Substitutions in a nanobody against a winged helix-turn-helix regulator

The target is a winged helix-turn-helix transcriptional regulator from Micrococcales, possibly one domain of the full protein.

Target sequence: MAIDVDAHEARRAQELLSLTATEFALLRYLAEHQRRVLSKDELLRKVWGADFDGAAHVVELYVSYLRKKVDSGREPLIHTVRGEGYVMRPPLA

Starting nanobody, numbered sequentially along the chain: EVQLVESGGGLVQAGGSLRLSCVASGIGANLNLAAWYRQPPGNERDWVATILLDRTYYADSVKGRFTVSRDNAKNTLYLQMNSLEPEDTATYYCWDLDNRIWGQGTLVTVSS

Nothing here is measured in a lab: every structure is computed, and every effect is a prediction drawn from the modelled interface.

The first candidate carries L97H in the nanobody's CDR3. L97 packs against target F52, and its backbone hydrogen-bonds to target T22. Predicted affinity falls, and the model finds no reliable way to dock the variant. A polar imidazole is probably a poorer partner for the phenylalanine ring than leucine is. The starting sequence remains the working design.

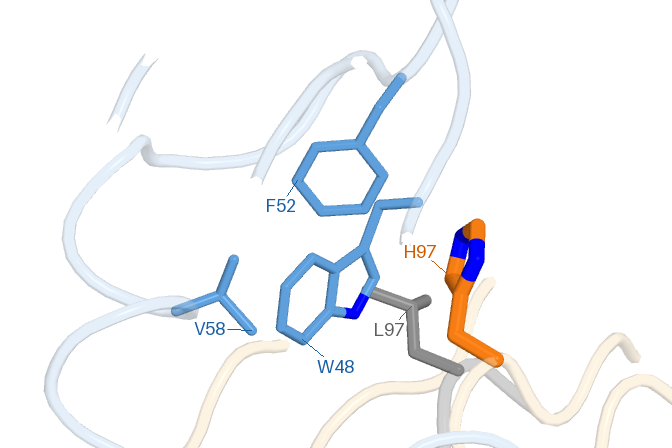
L97H near target W48, F52 and V58, with the old side chain in gray, the new one in orange and target residues in blue. In every panel, a dashed line is a polar contact in that particular model; only those that persist from model to model count as bonds in the text.

The next candidate combines R55S and Y57F in CDR2 with L97T and R100E in CDR3. Nanobody R55 hydrogen-bonds to target H57, Y57 rests on target G54, and L97 lies against target F52. R100 packs on target A21 and T22 and hydrogen-bonds to T22 and the backbone of V47. The result is a large predicted loss, with no dependable pose. Glutamate cannot donate hydrogen bonds as arginine does, and threonine offers less nonpolar surface than leucine, but the blame cannot be divided among four substitutions. None is kept.

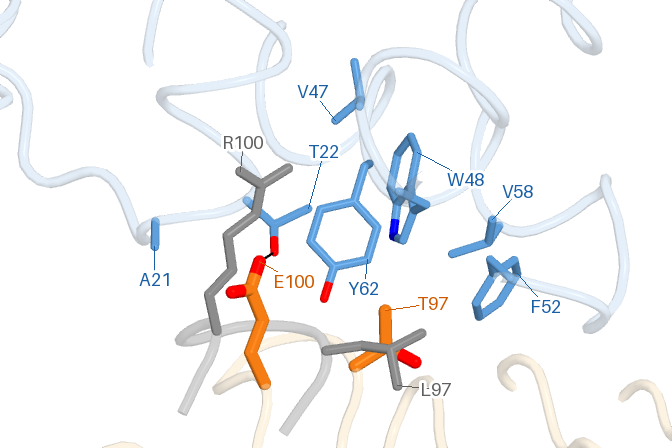
L97T and R100E, with target residues including T22, V47 and F52.

D98E lengthens a CDR3 side chain by one carbon. D98 packs against target T20 and Y62, hydrogen-bonds to Y62, and pairs backbone to backbone with target T22. This candidate is less likely to bind, by the model, and its placement is uncertain. Since the charge is the same, the likely problem is reach: a longer side chain may not fit where the loop lies so close to the target. Aspartate stays.

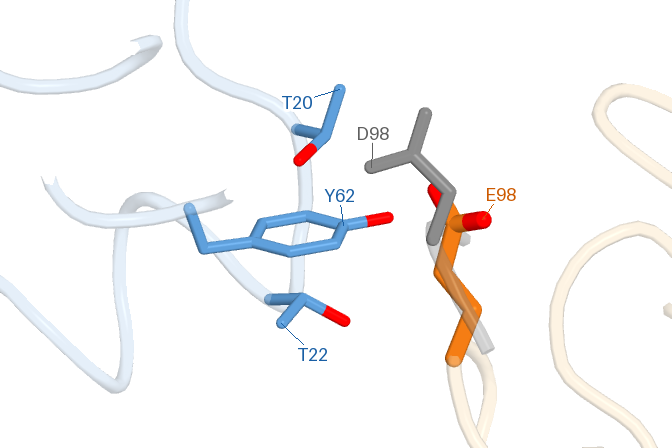
D98E beside target T20, T22 and Y62.

R55S, Y57K and D98N are tried together, changing the nanobody residues that meet target H57, G54 and the T20, T22 and Y62 cluster, respectively. Predicted binding is improved, and this becomes the working design. S55 has no lasting contact, but nanobody L52 now packs on target H57, and K57 still rests on target G54. N98 hydrogen-bonds to target T22 and Y62, plausibly because asparagine preserves the length of aspartate. Nanobody L97 and R100 gain contacts with target W48, while losing those with T22 and A21, respectively. The gain belongs to the set, though it suggests that the arginine at 55 is dispensable.

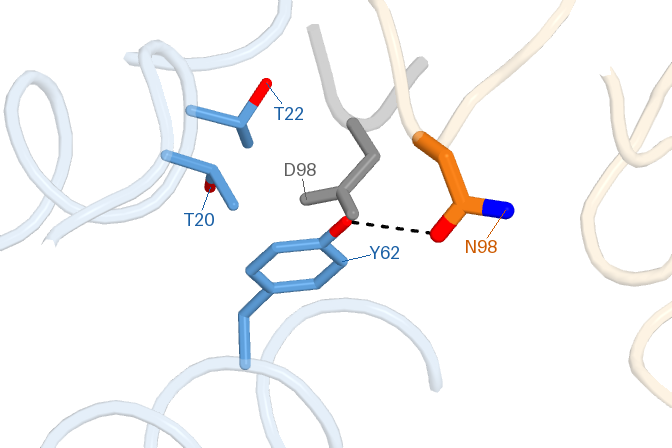
D98N beside target T20, T22 and Y62.

Next come T50V in CDR2 and L97Y and N99G in CDR3. Nanobody T50 packs on target G54 and A55, L97 contacts target F52 and W48, and N99 only grazes target T22. Predicted affinity falls sharply, and no convincing complex forms. Tyrosine may be too bulky at 97, or glycine may loosen the loop; this candidate cannot separate the two. All three are dropped.

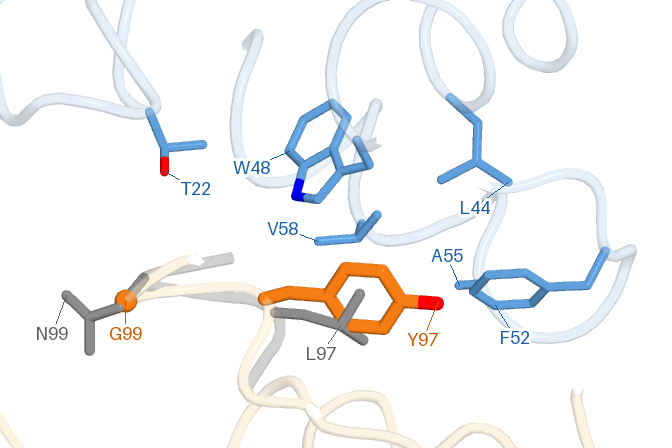
L97Y and N99G laid onto the earlier design's pose, with target residues including T22, W48 and F52.

The following candidate pairs L33N in CDR1 and N99W in CDR3 with two reversions, K57Y and N98D. Beforehand, L33 packs on target L61, K57 on target G54, N98 hydrogen-bonds to target T22 and Y62, and N99 brushes T22. The predicted effect is positive, and all four enter the working design. N33 hydrogen-bonds to target Y62 and Y65, which a leucine side chain cannot do. Y57 covers target G54 and A55, and W99 packs on target T20. D98 bonds to Y62 and ties the CDR3 backbone to target T20, A21 and T22. The new polar partner for the tyrosines and the added aromatic packing may both help, but neither is tested alone.

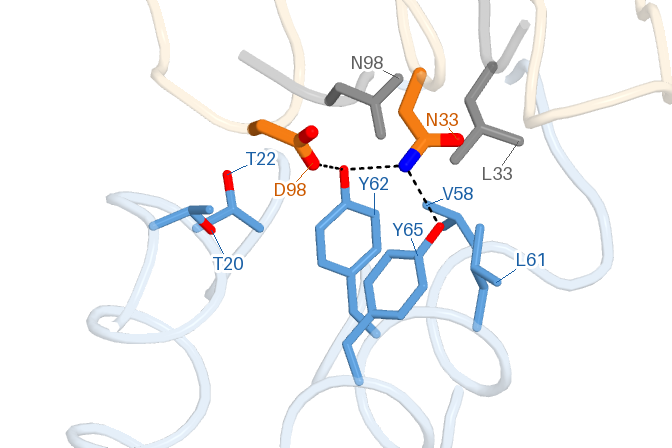
N98D and L33N, with target residues including T20, T22, Y62 and Y65.

Y57L, on its own, replaces the CDR2 ring that lies over target G54 and A55. The predicted loss is large. L57 touches only A55, and nanobody L52 loses its packing on target A55 and V58. Glycine leaves the target's backbone exposed, and a flat ring probably covers that surface better than a branched leucine. Lysine also reached G54 earlier, so length may matter too. Tyrosine is retained.

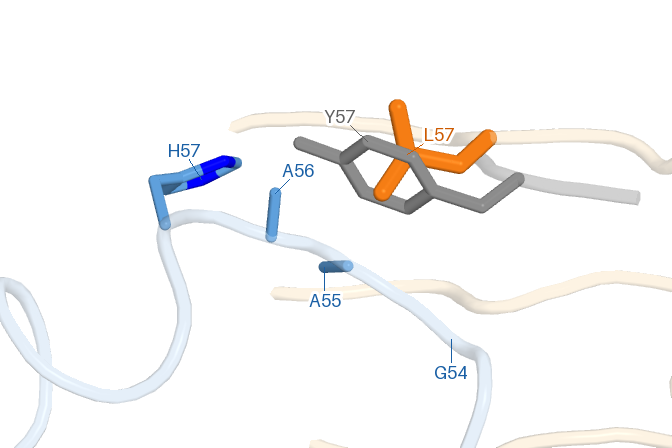
Y57L beside target G54, A55, A56 and H57.

R100S shortens the CDR3 residue that packs on target A21 and hydrogen-bonds to T22 and the V47 backbone. Predicted binding is reduced. S100 hardly reaches T22, and an added backbone hydrogen bond from nanobody D98 to that residue does not make up the difference. Serine can donate a hydrogen bond, but it seems too short to deliver one to V47. The working design keeps arginine.

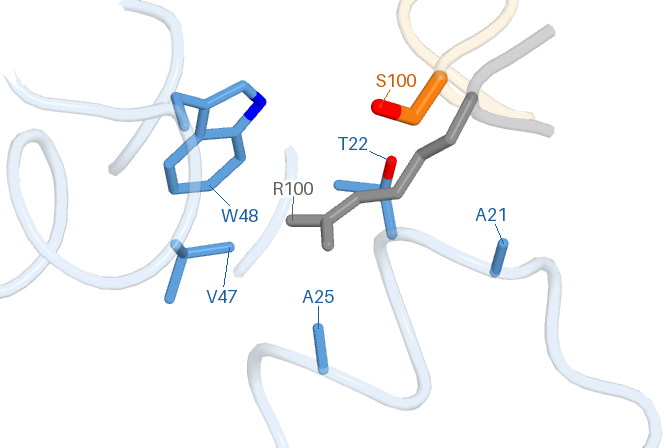
R100S near target A21, T22 and V47.

Another candidate installs aromatic residues in all three loops: N33Y, L53F, Y57F and D98Y. N33 bonds to target Y62 and Y65, L53 lightly touches target L61 and Y65, Y57 covers target G54 and A55, and D98 holds target T20 to T22 and Y62. The variant is far less likely to bind, by the model, which cannot settle on a pose. Large rings at 33 and 98 could crowd sites suited to short polar groups, though neither is isolated here. The set is discarded.

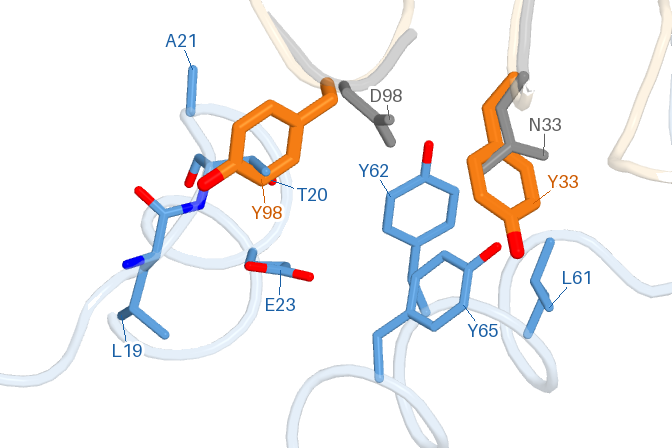
D98Y and N33Y laid onto the earlier design's pose, with target residues including T20, Y62 and Y65.

N33G, L52E, Y57H and L97F form the next candidate. N33 partners target Y62 and Y65, and nanobody L52 packs on target A55, V58 and L61. Y57 lies on target G54 and A55, and L97 on target F52. Predicted affinity drops steeply, with no trustworthy pose. Glycine gives up the side-chain hydrogen bonds, and glutamate brings a charge to a nonpolar patch. Either could contribute, as could the other two changes, and nothing is carried forward.

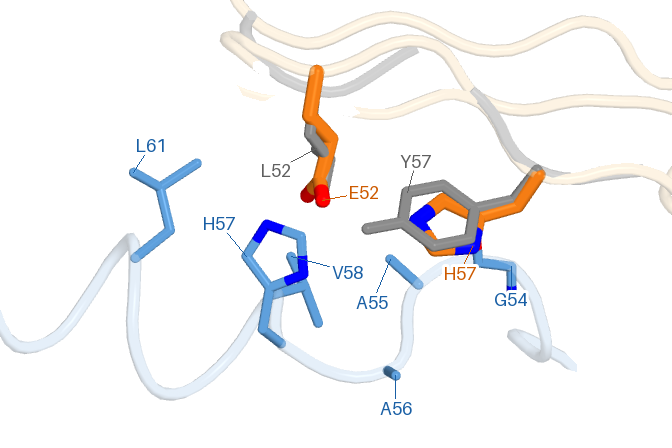
L52E and Y57H laid onto the earlier design's pose, with target residues including G54, A55, V58 and L61.

R100T puts a small, branched residue in place of the arginine that spans target A21, T22 and V47. The predicted effect is strongly negative, and the docking is unreliable. Threonine presumably shares serine's lack of reach, although the contacts do not show why it fares worse. R100 stays.

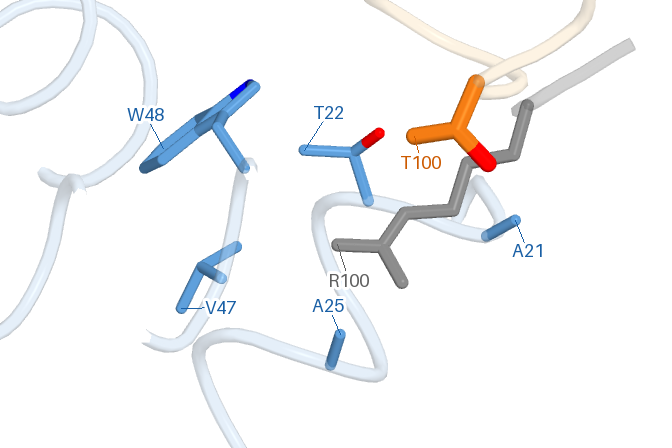
R100T near target A21, T22 and V47.

The next set is N33W, T50F, L52M and Y57R. N33 hydrogen-bonds to target Y62 and Y65, while in CDR2, T50 touches target G54, L52 packs on target A55, V58 and L61, and Y57 covers G54 and A55. Predicted binding is greatly reduced, and the model offers no credible arrangement. The added bulk at 33 and 50 may hold the surfaces apart, but the individual effects are unknown. The working design is unaltered.

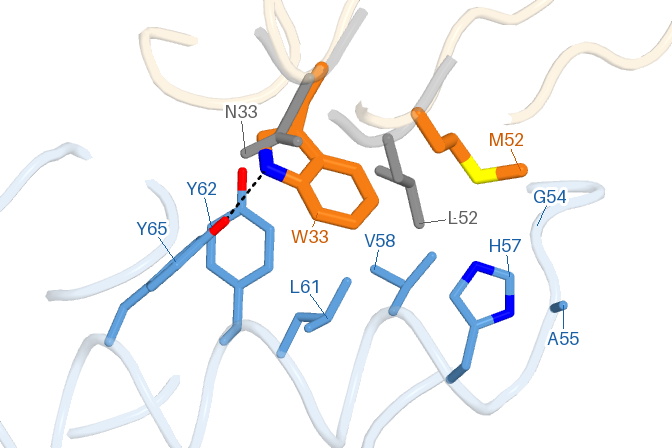
N33W and L52M, with target residues including V58, L61, Y62 and Y65.

L97Q exchanges the leucine on target F52, whose backbone bonds to target T22, for an amide of similar size. A large predicted loss follows, again without a reliable pose. Glutamine has the same backbone groups, so the likely cause is a polar side chain in an aromatic, hydrophobic site, as with histidine. It is not adopted.

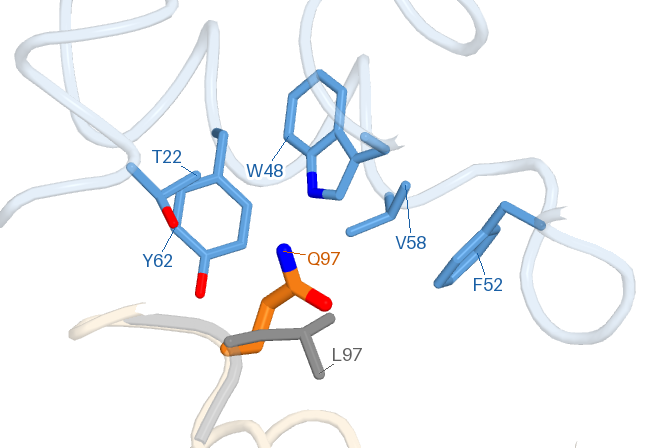
L97Q among target T22, W48, F52, V58 and Y62.

R100A trims to a methyl group the side chain that contacts target A21, T22 and V47. Predicted affinity falls. A100 just skims T22; nanobody D98 gains a backbone hydrogen bond there, while nanobody L52 loses target A55. The resemblance to serine suggests that a small hydroxyl adds little, and that arginine's value lies in its length and hydrogen-bonding tip. Arginine remains.

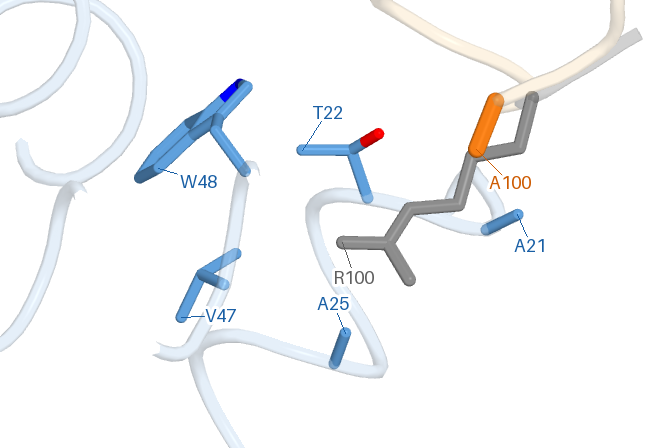
R100A near target A21, T22 and V47.

N33L and W99N restore two starting residues, and L97F accompanies them. They replace the nanobody side chains that contact target Y62 and Y65, T20, and F52, respectively. The model predicts a heavy loss and cannot place the nanobody with confidence. Both restored residues occurred in earlier designs that docked, which casts suspicion on phenylalanine at 97, although the lost hydrogen bonds and tryptophan packing may also count. None is kept.

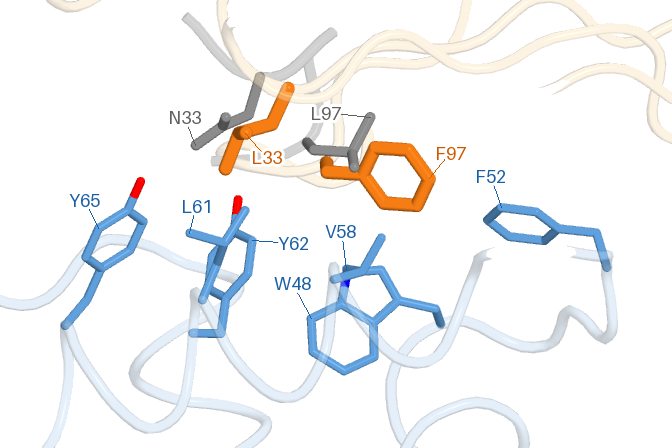
L97F and N33L, with target residues including F52, Y62 and Y65.

L97I moves the branch point of the side chain that packs on target F52, keeping its size. Predicted affinity rises, and I97 joins the working design. It retains F52 and the backbone bond to target T22, and it also packs on target Y62, as nanobody D98 now does. Isoleucine's shape apparently lets it touch both rings while keeping the site nonpolar.

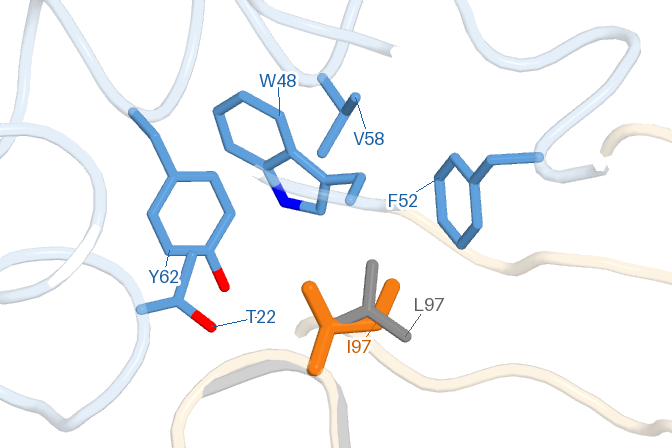
L97I among target T22, W48, F52, V58 and Y62.

T50I changes a CDR2 threonine that by now makes only faint contact with target F52 and A55. This candidate is more likely to bind, by the model, and becomes the working design. I50 packs on both residues, probably filling a nonpolar gap. Nearby, framework Y37 gains a hydrogen bond to target D51. Some changes look less favorable: nanobody D46 comes close to the like-charged D51, nanobody W47 loses target D53 and G54, and nanobody L52 loses target L61.

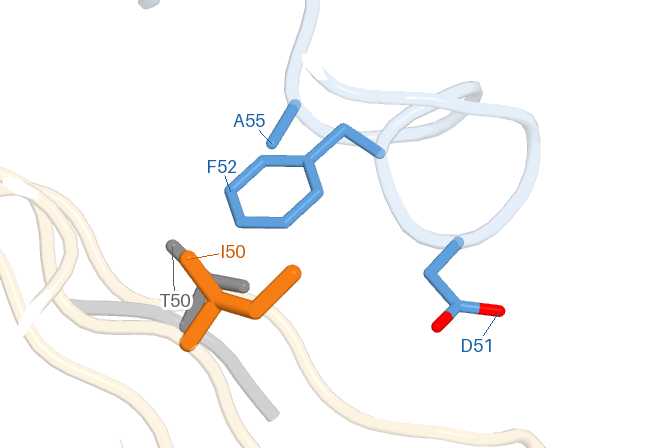
T50I beside target D51, F52 and A55.

R100T is now tried with both isoleucines in place, where the arginine still holds target A21, T22 and V47. The predicted loss is large. T100 makes only glancing contact with A21 and T22, and the V47 hydrogen bond is gone. Nanobody W95 gains packing on target F52, but the Y37 hydrogen bond and W47 packing with target D51 disappear. Better packing elsewhere does not seem to replace the arginine, which is kept.

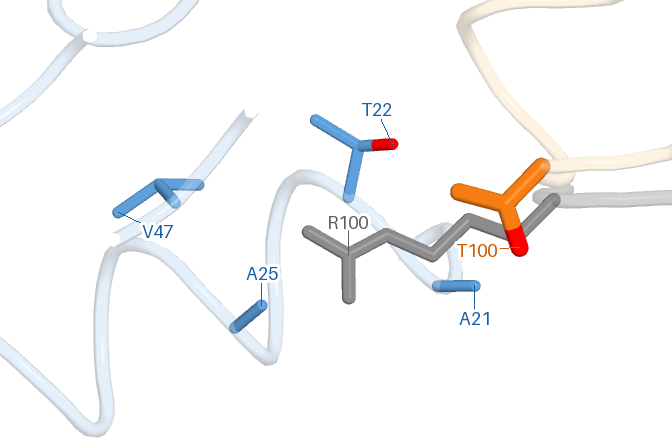
R100T near target A21, T22, A25 and V47.

I50Q places an amide where the nanobody's isoleucine packs on target F52 and A55. Predicted binding is much reduced, and no reliable pose emerges. The site tolerated a small threonine, but a longer polar group probably ends up against nonpolar surface with no hydrogen-bond partner. Isoleucine stays.

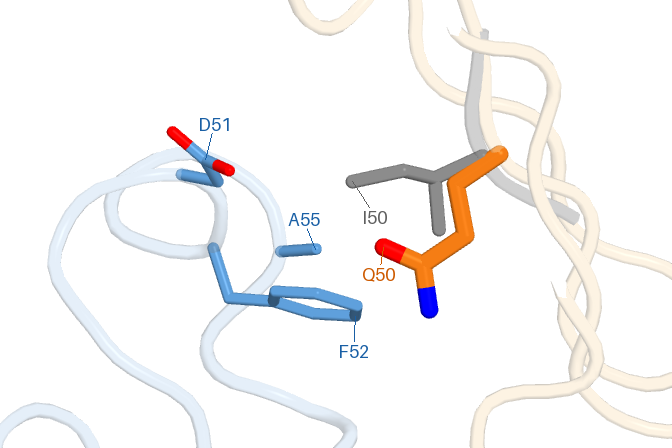
I50Q laid onto the earlier design's pose, beside target D51, F52 and A55.

The best design overall is the one reached with T50I. It differs from the start by L33N, T50I, R55S, L97I and N99W, has a confidently modelled interface, and shows a large predicted gain over the starting nanobody.

Final sequence: EVQLVESGGGLVQAGGSLRLSCVASGIGANLNNAAWYRQPPGNERDWVAIILLDSTYYADSVKGRFTVSRDNAKNTLYLQMNSLEPEDTATYYCWDIDWRIWGQGTLVTVSS

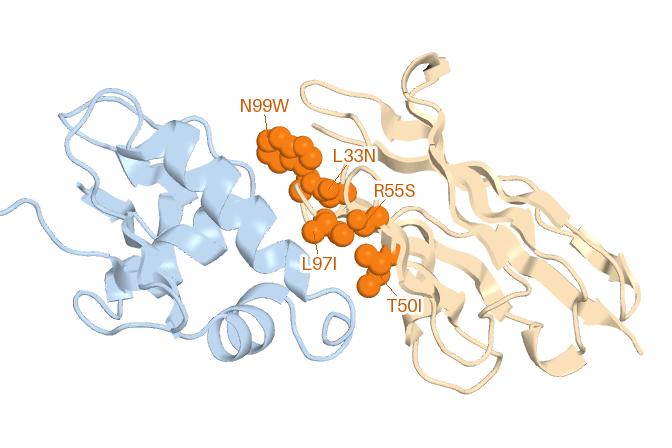
The final complex, with the target in pale blue, the nanobody in pale orange and side chains that differ from the start as orange spheres.

Against this target, the predictions favor branched hydrophobic side chains around target F52: isoleucine at nanobody position 97, which also reaches target Y62, and at 50, which also reaches target A55. They favor a CDR3 lying close along target T20 to T22, with a short aspartate at 98 bonding to Y62 (asparagine appears tolerated) and a long arginine at 100 reaching T22 and the V47 backbone. Tyrosine at 57 suits the flat surface at target G54 and A55. With less certainty, because they were only changed in groups, the predictions support asparagine at 33 for target Y62 and Y65, leucine at 52 for target V58, and tryptophan at 99 for target T20.

The predictions disfavor glutamine at nanobody positions 50 and 97, histidine at 97, glutamate at 98, leucine at 57 and short side chains at 100. Large aromatic residues at 33, 50, 97 and 98 are also suspect, though they appear only in combinations.